Designing a nanobody against a Halegenticoccus DUF7344 protein

How does a binder grip a mostly helical surface where leucine and alanine lie among histidines and charged side chains? Covering the nonpolar patches is favorable, but stripping water from their polar neighbors has a cost. This is the problem posed by our target, a DUF7344 domain-containing protein from Halegenticoccus. Every structure and binding effect described here is computed rather than measured.

Target sequence: MAAENSELSGRDEVNDVSELLSNPRRQYVVEALDASDGDSVELAALVDDVRELEAADSGGVTDDRTAVALELHHVHLPKLADIGVATYDADRKRVTPDRTRVADLLRAAKEAYRLLSSDA

Starting nanobody: EVQLQASGGGFVQPGGSLRLSCAASGSAFSDDLAGWFRQAPGKEREFVSAIFDADPHKSYYADSVKGRFTISRDNSKNTVYLQMNSLRAEDTATYYCAPDMWSVPDNEYDYWGQGTQVTVSS

The predicted pose of the binder on its target:
């Protein structure tokens, strides 16, 4: 019972990490949620944070604010909701992160990234 | 009720051009942010371009298409256009139009429609 639950939880985490790592913008969203304060985050604020993170990594290049907002709205936030990292109220454009899940997933993703980089 | 009809896709060589159009019945486009997403096989749907009303100064582009694609809208025909120039192999995808990019979709089929295929290949 406990071993089976741990194994299934481990496989769920691998799938969730893979989903996060498959798109750099989705990683930035989770990073921004981890750094945010309060019970929920407005989409507009999240977009600004993501754009700032993207620009820092790309030497100042990032998409227009509206382009980022629409991708978060239609692609990234729904996917993060599907894996239980956050809930997204699309009508109100508000994101409620599960802060334990966010922190755990970020830690797992950073470790996976570190292992891939050290082998290079 | 909005019925979407995206068209203009086809086969084109790298460096070529295509013009997509998306016509909607009803008034869904008249005062909203309309635009285009695309999805290549095995990839996620991604933003391409959007335009508010018919104002070219309120048009938005993904960085990957900026300078090559131009969105426009004719409210009298309830139609959105995407002029695609300097096409590359990575532009190969099904292109979907959306009549109101901020609407909350009840049904993905009603929102995205069937799309139109663009294939860039030599």
């Amino acid at each position: 019972m406990a071993a089976e639950n741990s194994e299934l939880s481990g496989r769920d985490e691998v799938n969730d990490v893979s989903e996060l790592l498959s798109n750099p913008r989705r990683q930035y969203v989770v990073e921004a949620l981890d750094a945010s304060d309060g019970d929920s985050v407005e989409l507009a604020a999240l977009v600004d944070d993501v754009r700032e993170l993207e620009a820092a990594d790309s030497g100042g290049v990032t998409d227009d604010r509206t382009a980022v907002a629409l991708e978060l709205h239609h692609v990234h936030l729904p996917k993060l909701a599907d894996i239980g990292v956050a809930t997204y109220d699309a009508d109100r454009k508000r994101v409620t992160p599960d802060r334990t899940r966010v922190a755990d997933l970020l830690r797992a993703a950073k470790e996976a990234y570190r292992l891939l980089s050290s082998d290079a | 009720e909005v019925q979407l009809q995206a068209s203009g896709g086809g086969f084109v060589q790298p460096g070529g051009s295509l013009r997509l159009s998306c016509a909607a019945s009803g008034s869904a486009f008249s005062d909203d942010l309309a635009g285009w997403f695309r999805q290549a096989p095995g990839k996620e749907r991604e933003f391409v371009s959007a335009i508010f009303d018919a104002d070219p100064h309120k048009s938005y582009y993904a960085d990957s298409v900026k300078g090559r694609f131009t969105i426009s809208r004719d409210n009298s025909k309830n139609t959105v256009y995407l002029q695609m120039n300097s096409l590359r192999a990575e532009d190969t995808a099904t292109y979907y139009c959306a009549p109101d990019m901020w609407s909350v979709p009840d049904n993905e089929y009603d929102y995205w429609g069937q799309g139109t295929q663009v294939t860039v290949s030599s």

Residues are numbered sequentially along each chain, not by an antibody scheme. In the starting model, the nanobody's framework and third binding loop, CDR3, meet the target mainly from Thr66 to His74. Each trial alters the current lead, which is initially this design.

1. Is D55N/W102F good or bad for binding? The binder's Asp55, in CDR2, has no stable target contact, while its Trp102, in CDR3, rests against the target's Leu43, Ala69, Leu70, His73 and Lys93. Bad, and by a large predicted margin. The variant finds no reliable placement, so its contacts cannot be read. Phenylalanine may be too small to span tryptophan's patch, although Asn55 could also contribute.

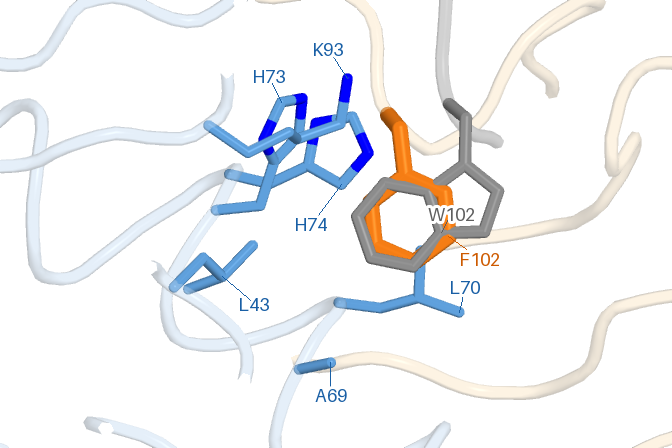
W102F near the target's Leu43, Ala69, Leu70, His73, His74 and Lys93, with the old side chain gray, the new one orange and target residues blue. Throughout, dashed lines are the polar contacts of just the one model drawn; a bond that most other predictions lack is treated as absent in the text.

2. What is the effect of L33D/W102Y on binding? The binder's Leu33, in CDR1, lies against target Leu70, which Trp102 also covers. Strongly negative, the prediction says. Again, no trustworthy complex emerges. Aspartate would bring a charge to a nonpolar contact, and tyrosine offers less ring surface than tryptophan, so either could be responsible.

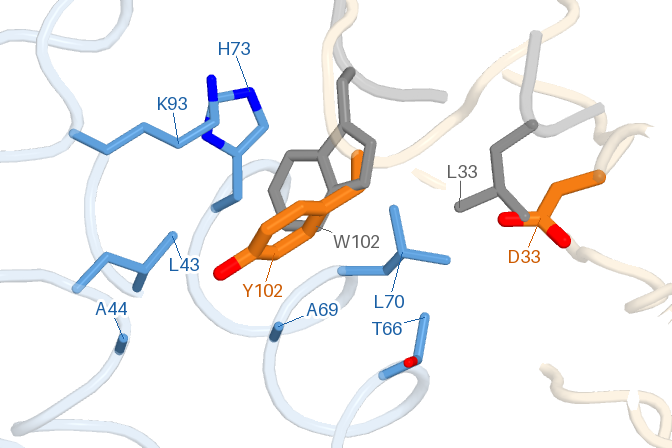
L33D/W102Y with target residues including Leu43, Thr66, Leu70 and His73.

3. Would you rate S103T/Y111L positive, negative or null for affinity? In CDR3, Ser103 only grazes the target's His73 and His74, while Tyr111 leans on His74. Negative, most likely, with a large predicted loss. The binder's position becomes uncertain. Leucine may be a poor replacement for a flat ring against histidine, or threonine's branch may disturb the loop.

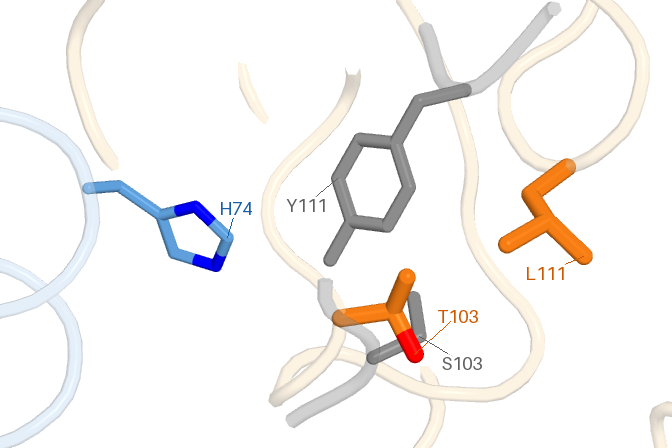
S103T/Y111L beside the target's His74.

4. Is this binder improved by D106P/N107G? Neither Asp106 nor Asn107, both in CDR3, holds a lasting contact with the target. It appears so: predicted binding improves, and the variant becomes the current lead. Pro106 settles against the target's His73, Tyr88 and Ala90, Gly107 brushes His74 and Pro78, and the binder's Val104 now meets target His74. Proline plausibly supplies a nonpolar surface and stiffens the loop, while glycine may ease the turn.

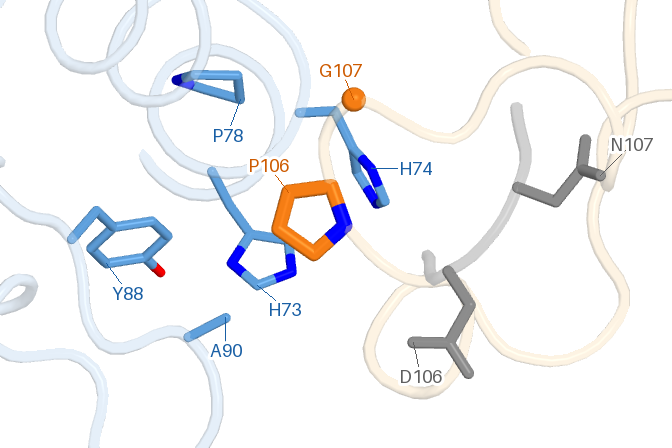
D106P/N107G with the target's His73, His74, Pro78, Tyr88 and Ala90, the old binder overlaid on the new pose.

5. Does the V104H/P106L variant gain or lose affinity against the current lead? The binder's Val104 touches target His74, and its Pro106 touches His73, Tyr88 and Ala90. It loses a great deal of predicted affinity. Both new residues form backbone hydrogen bonds with target His74, and Leu106 also presses against it, but proline's contacts are gone. The new bonds apparently cannot repay what looks like a rearranged loop.

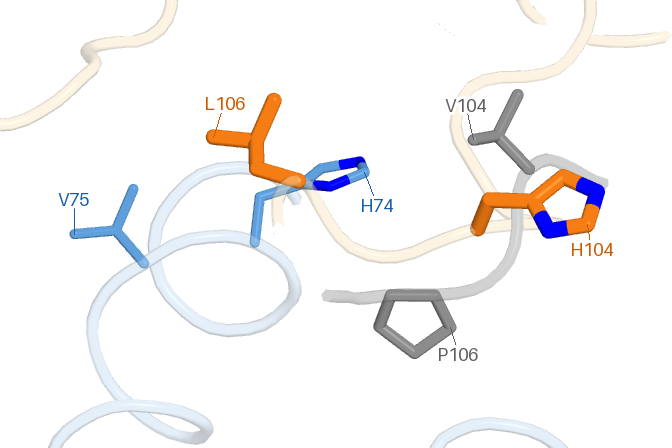
V104H/P106L with the target's His74 and Val75, the old binder overlaid on the new pose.

6. How does P106E/Y109V compare with the current lead? Pro106 sits on the patch around target Tyr88, while Tyr109, also in CDR3, lightly touches target His74 and Val75. It falls short in predicted affinity. Neither replacement keeps a stable contact. Charged glutamate probably prefers water to proline's patch, and valine may be too short to reach the target.

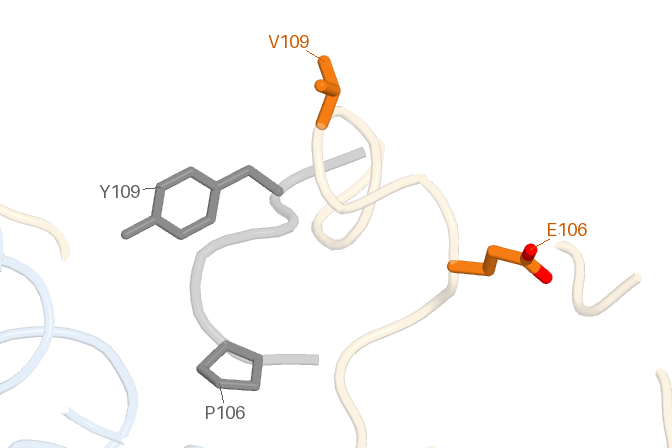
P106E/Y109V, the old binder overlaid on the new pose, with no target residue close enough to draw.

7. Is G107N/Y109F good or bad for binding? The binder's Gly107 skims target His74 and Pro78, and its Tyr109 skims His74 and Val75. Neither good nor bad: predicted binding is about the same, and the current lead stays. Asn107 rests on target Pro78, while Phe109 has no persistent contact. Since asparagine can return without evident cost, proline looks the likelier source of the gain in trial 4.

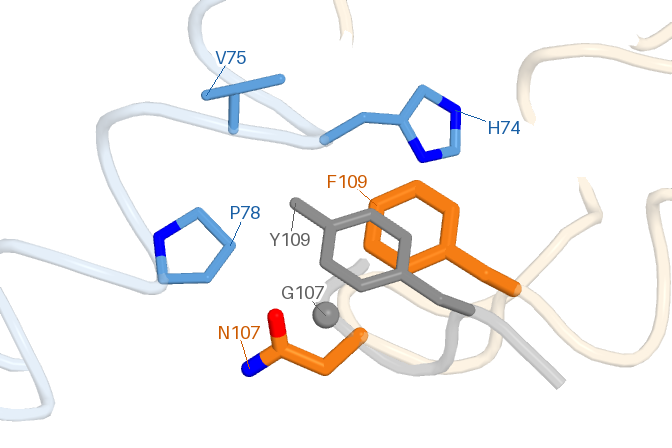
G107N/Y109F near the target's His74, Val75 and Pro78.

8. What does W102Q/V104E do to binding? The binder's Trp102 spans the patch between target Leu43 and His73, and Val104 adjoins target His74. The predicted effect is strongly negative. Gln102 just reaches target Lys93, Glu104 holds no contact, and the binder shifts on the target. Exchanging two hydrophobic side chains for polar ones probably removes the packing that locates the loop.

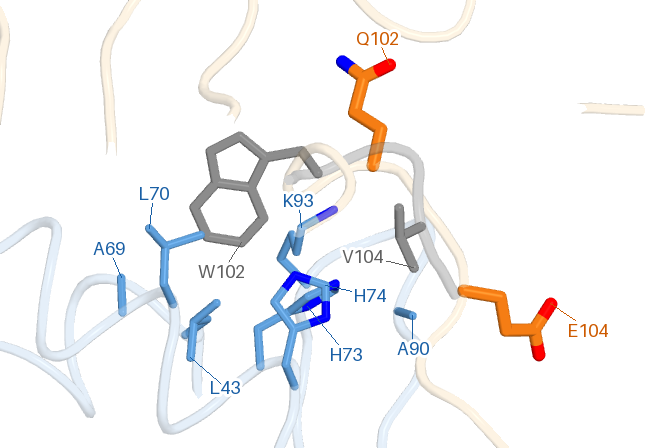
W102Q/V104E with target residues including Leu43, Leu70, His73, His74 and Lys93.

9. Is L33I/G107N positive, negative or null for affinity? The binder's Leu33 lies on target Leu70, and Gly107 has only glancing contacts with target His74 and Pro78. Negative, most likely, and the computed drop is large. Ile33 merely grazes target Thr66 and Leu70, while Asn107 again meets Pro78. Asparagine was tolerated in trial 7, so suspicion falls on isoleucine, whose branch near the backbone may spoil the fit.

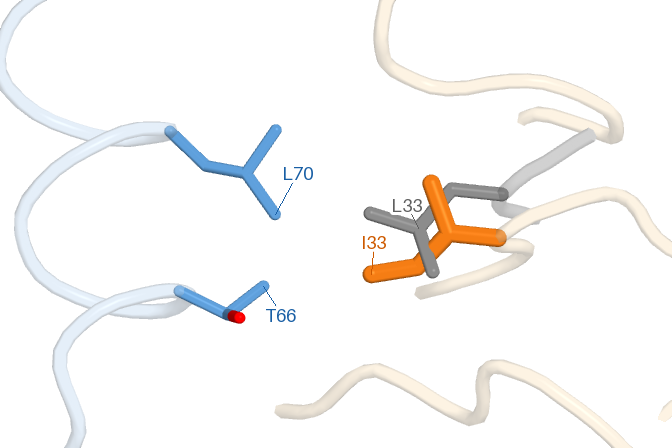
L33I beside the target's Thr66 and Leu70.

10. Is the binder improved by P106R/G107L? Pro106 contacts target His73, Tyr88 and Ala90, with Gly107 close to target His74 and Pro78. It appears not; predicted binding worsens. Neither new side chain engages the target steadily. The binder's Ser103 gains a backbone hydrogen bond with target His73, and its Pro105 meets His73 and His74, but Val104 and framework Phe47 lose their packing on target His74 and Glu71, respectively. The loop seems to resettle less favorably.

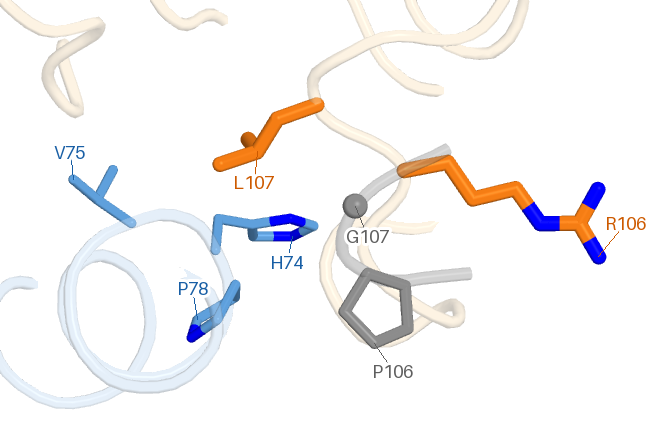
P106R/G107L with the target's His74, Val75 and Pro78, the old binder overlaid on the new pose.

11. Does M101D/V104Y gain or lose affinity? In CDR3, Met101 covers target Leu70 and makes a backbone hydrogen bond with target His74, which Val104 also touches. It is predicted to lose heavily. No dependable binding arrangement appears. A charge against leucine could be costly, and tyrosine could crowd valine's space, but this pair cannot separate the two.

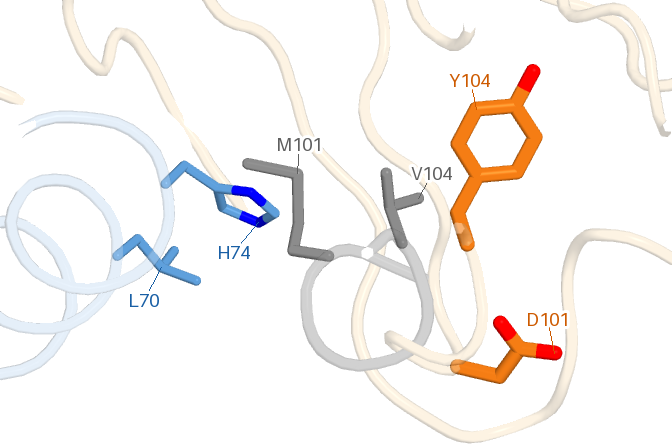
M101D/V104Y with the target's Leu70 and His74, the variant overlaid on the earlier design's pose.

12. How does M101L/P105A compare with the current lead? The binder's Met101 engages target Leu70 and His74, whereas neighboring Pro105 hardly reaches His74. It closely matches the current lead in predicted affinity and is not carried forward. Leu101 preserves both the packing and the backbone hydrogen bond, while Ala105 has no stable contact. Position 101 seems to want a medium-sized nonpolar side chain, not methionine specifically.

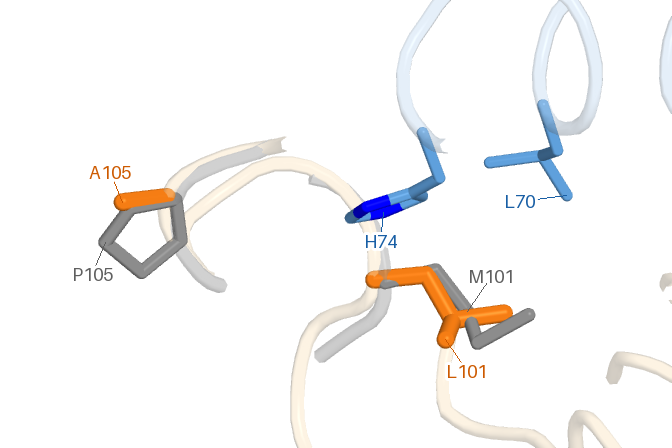
M101L/P105A near the target's Leu70 and His74.

13. Is H57D/Y109W good or bad for binding? The binder's His57, in CDR2, has no regular target contact, and Tyr109 only brushes target His74 and Val75. Good, by prediction, and this variant becomes the current lead. Trp109 lies against target His74, while Asp57 stays out of contact. The larger ring may reach where tyrosine, phenylalanine and valine fall short, although an indirect contribution from Asp57 remains possible.

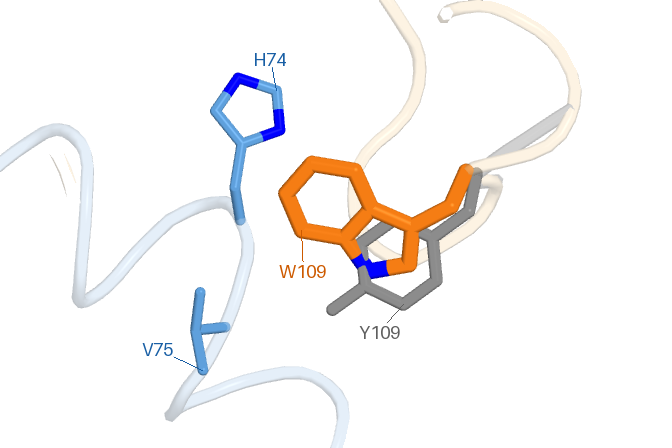
Y109W beside the target's His74 and Val75.

14. What is the effect of L33M/P106W on binding? In the current lead, Leu33 touches target Leu70, and Pro106 touches target His73 and Ala90. Neutral, as modelled, so the current lead stays. Met33 rests on target Thr66 instead. Trp106 hydrogen-bonds to the backbone of target His73 and covers His73, Leu77, Pro78, Tyr88 and Ala90, but the binder's Val104 leaves target His74. Gains and losses may cancel.

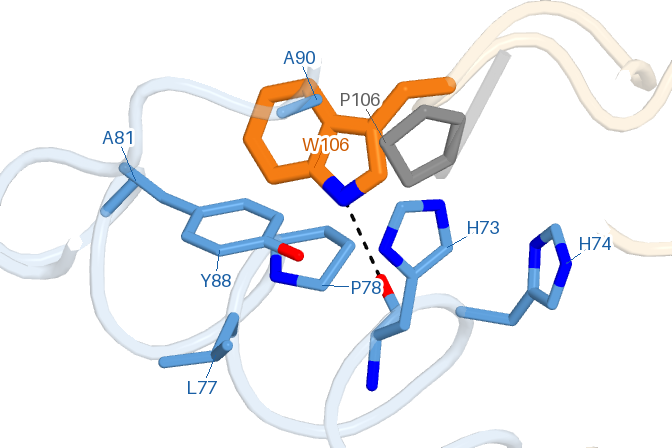
P106W with the target's His73, His74, Leu77, Pro78, Ala81, Tyr88 and Ala90.

15. Would you rate W102R/W109Y positive, negative or null for affinity? The binder's Trp102 occupies its patch around target Leu43 and Leu70, and Trp109 lies on target His74. Negative, most likely, with a steep predicted fall. Arg102 holds no contact, Tyr109 hydrogen-bonds to the backbone of target His74, and framework Lys66 loses its salt bridge to target Asp64. Leu33 and Pro106 pick up target Thr66 and Tyr88, respectively. Earlier leads managed with Tyr109, so arginine, ill suited to a largely nonpolar patch beside target Lys93, is the likelier main cause.

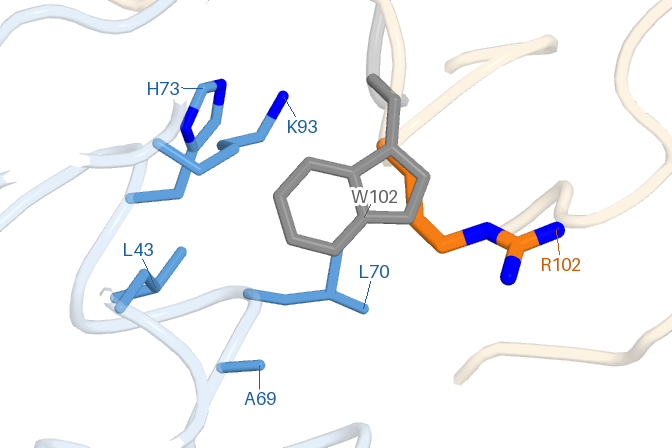
W102R with the target's Leu43, Ala69, Leu70, His73 and Lys93.

The best design overall comes from trial 13 and carries H57D/D106P/N107G/Y109W. Its predicted binding is far better than the start's, though its interface is modelled with only moderate confidence.

Final nanobody: EVQLQASGGGFVQPGGSLRLSCAASGSAFSDDLAGWFRQAPGKEREFVSAIFDADPDKSYYADSVKGRFTISRDNSKNTVYLQMNSLRAEDTATYYCAPDMWSVPPGEWDYWGQGTQVTVSS

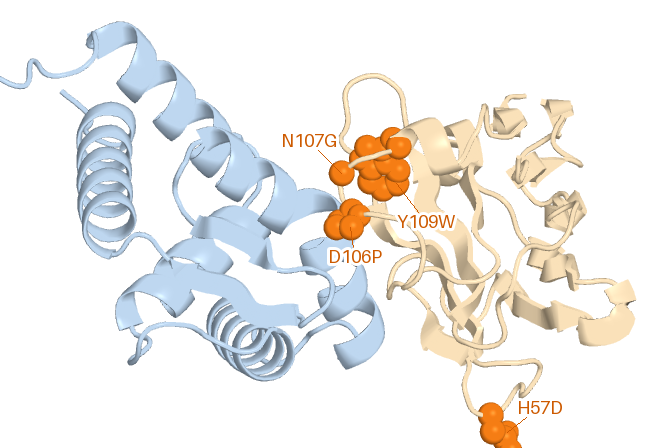
The final complex, with the target pale blue, the binder pale orange and the side chains that differ from the start as orange spheres.

What does this target want? The predictions favor nonpolar and aromatic cover around its Leu70, His73 and His74. On the binder, they favor tryptophan at 102, where every replacement fares far worse, though always alongside another substitution. They also favor leucine or perhaps methionine at 33, methionine or leucine at 101, valine at 104, proline or perhaps tryptophan at 106, tryptophan at 109, and probably keeping Tyr111.

The framework supplies contacts that these trials never vary. Its Phe37, Phe47, Tyr60 and Trp112 line the target's Thr66 to His74 stretch, while its Glu44 pairs with target Arg26 and Lys79, and its Lys66 with target Asp64.

The predictions argue against charges at binder positions 33, 101, 102, 104 and 106, against isoleucine at 33, and against trading snug packing for extra hydrogen bonds.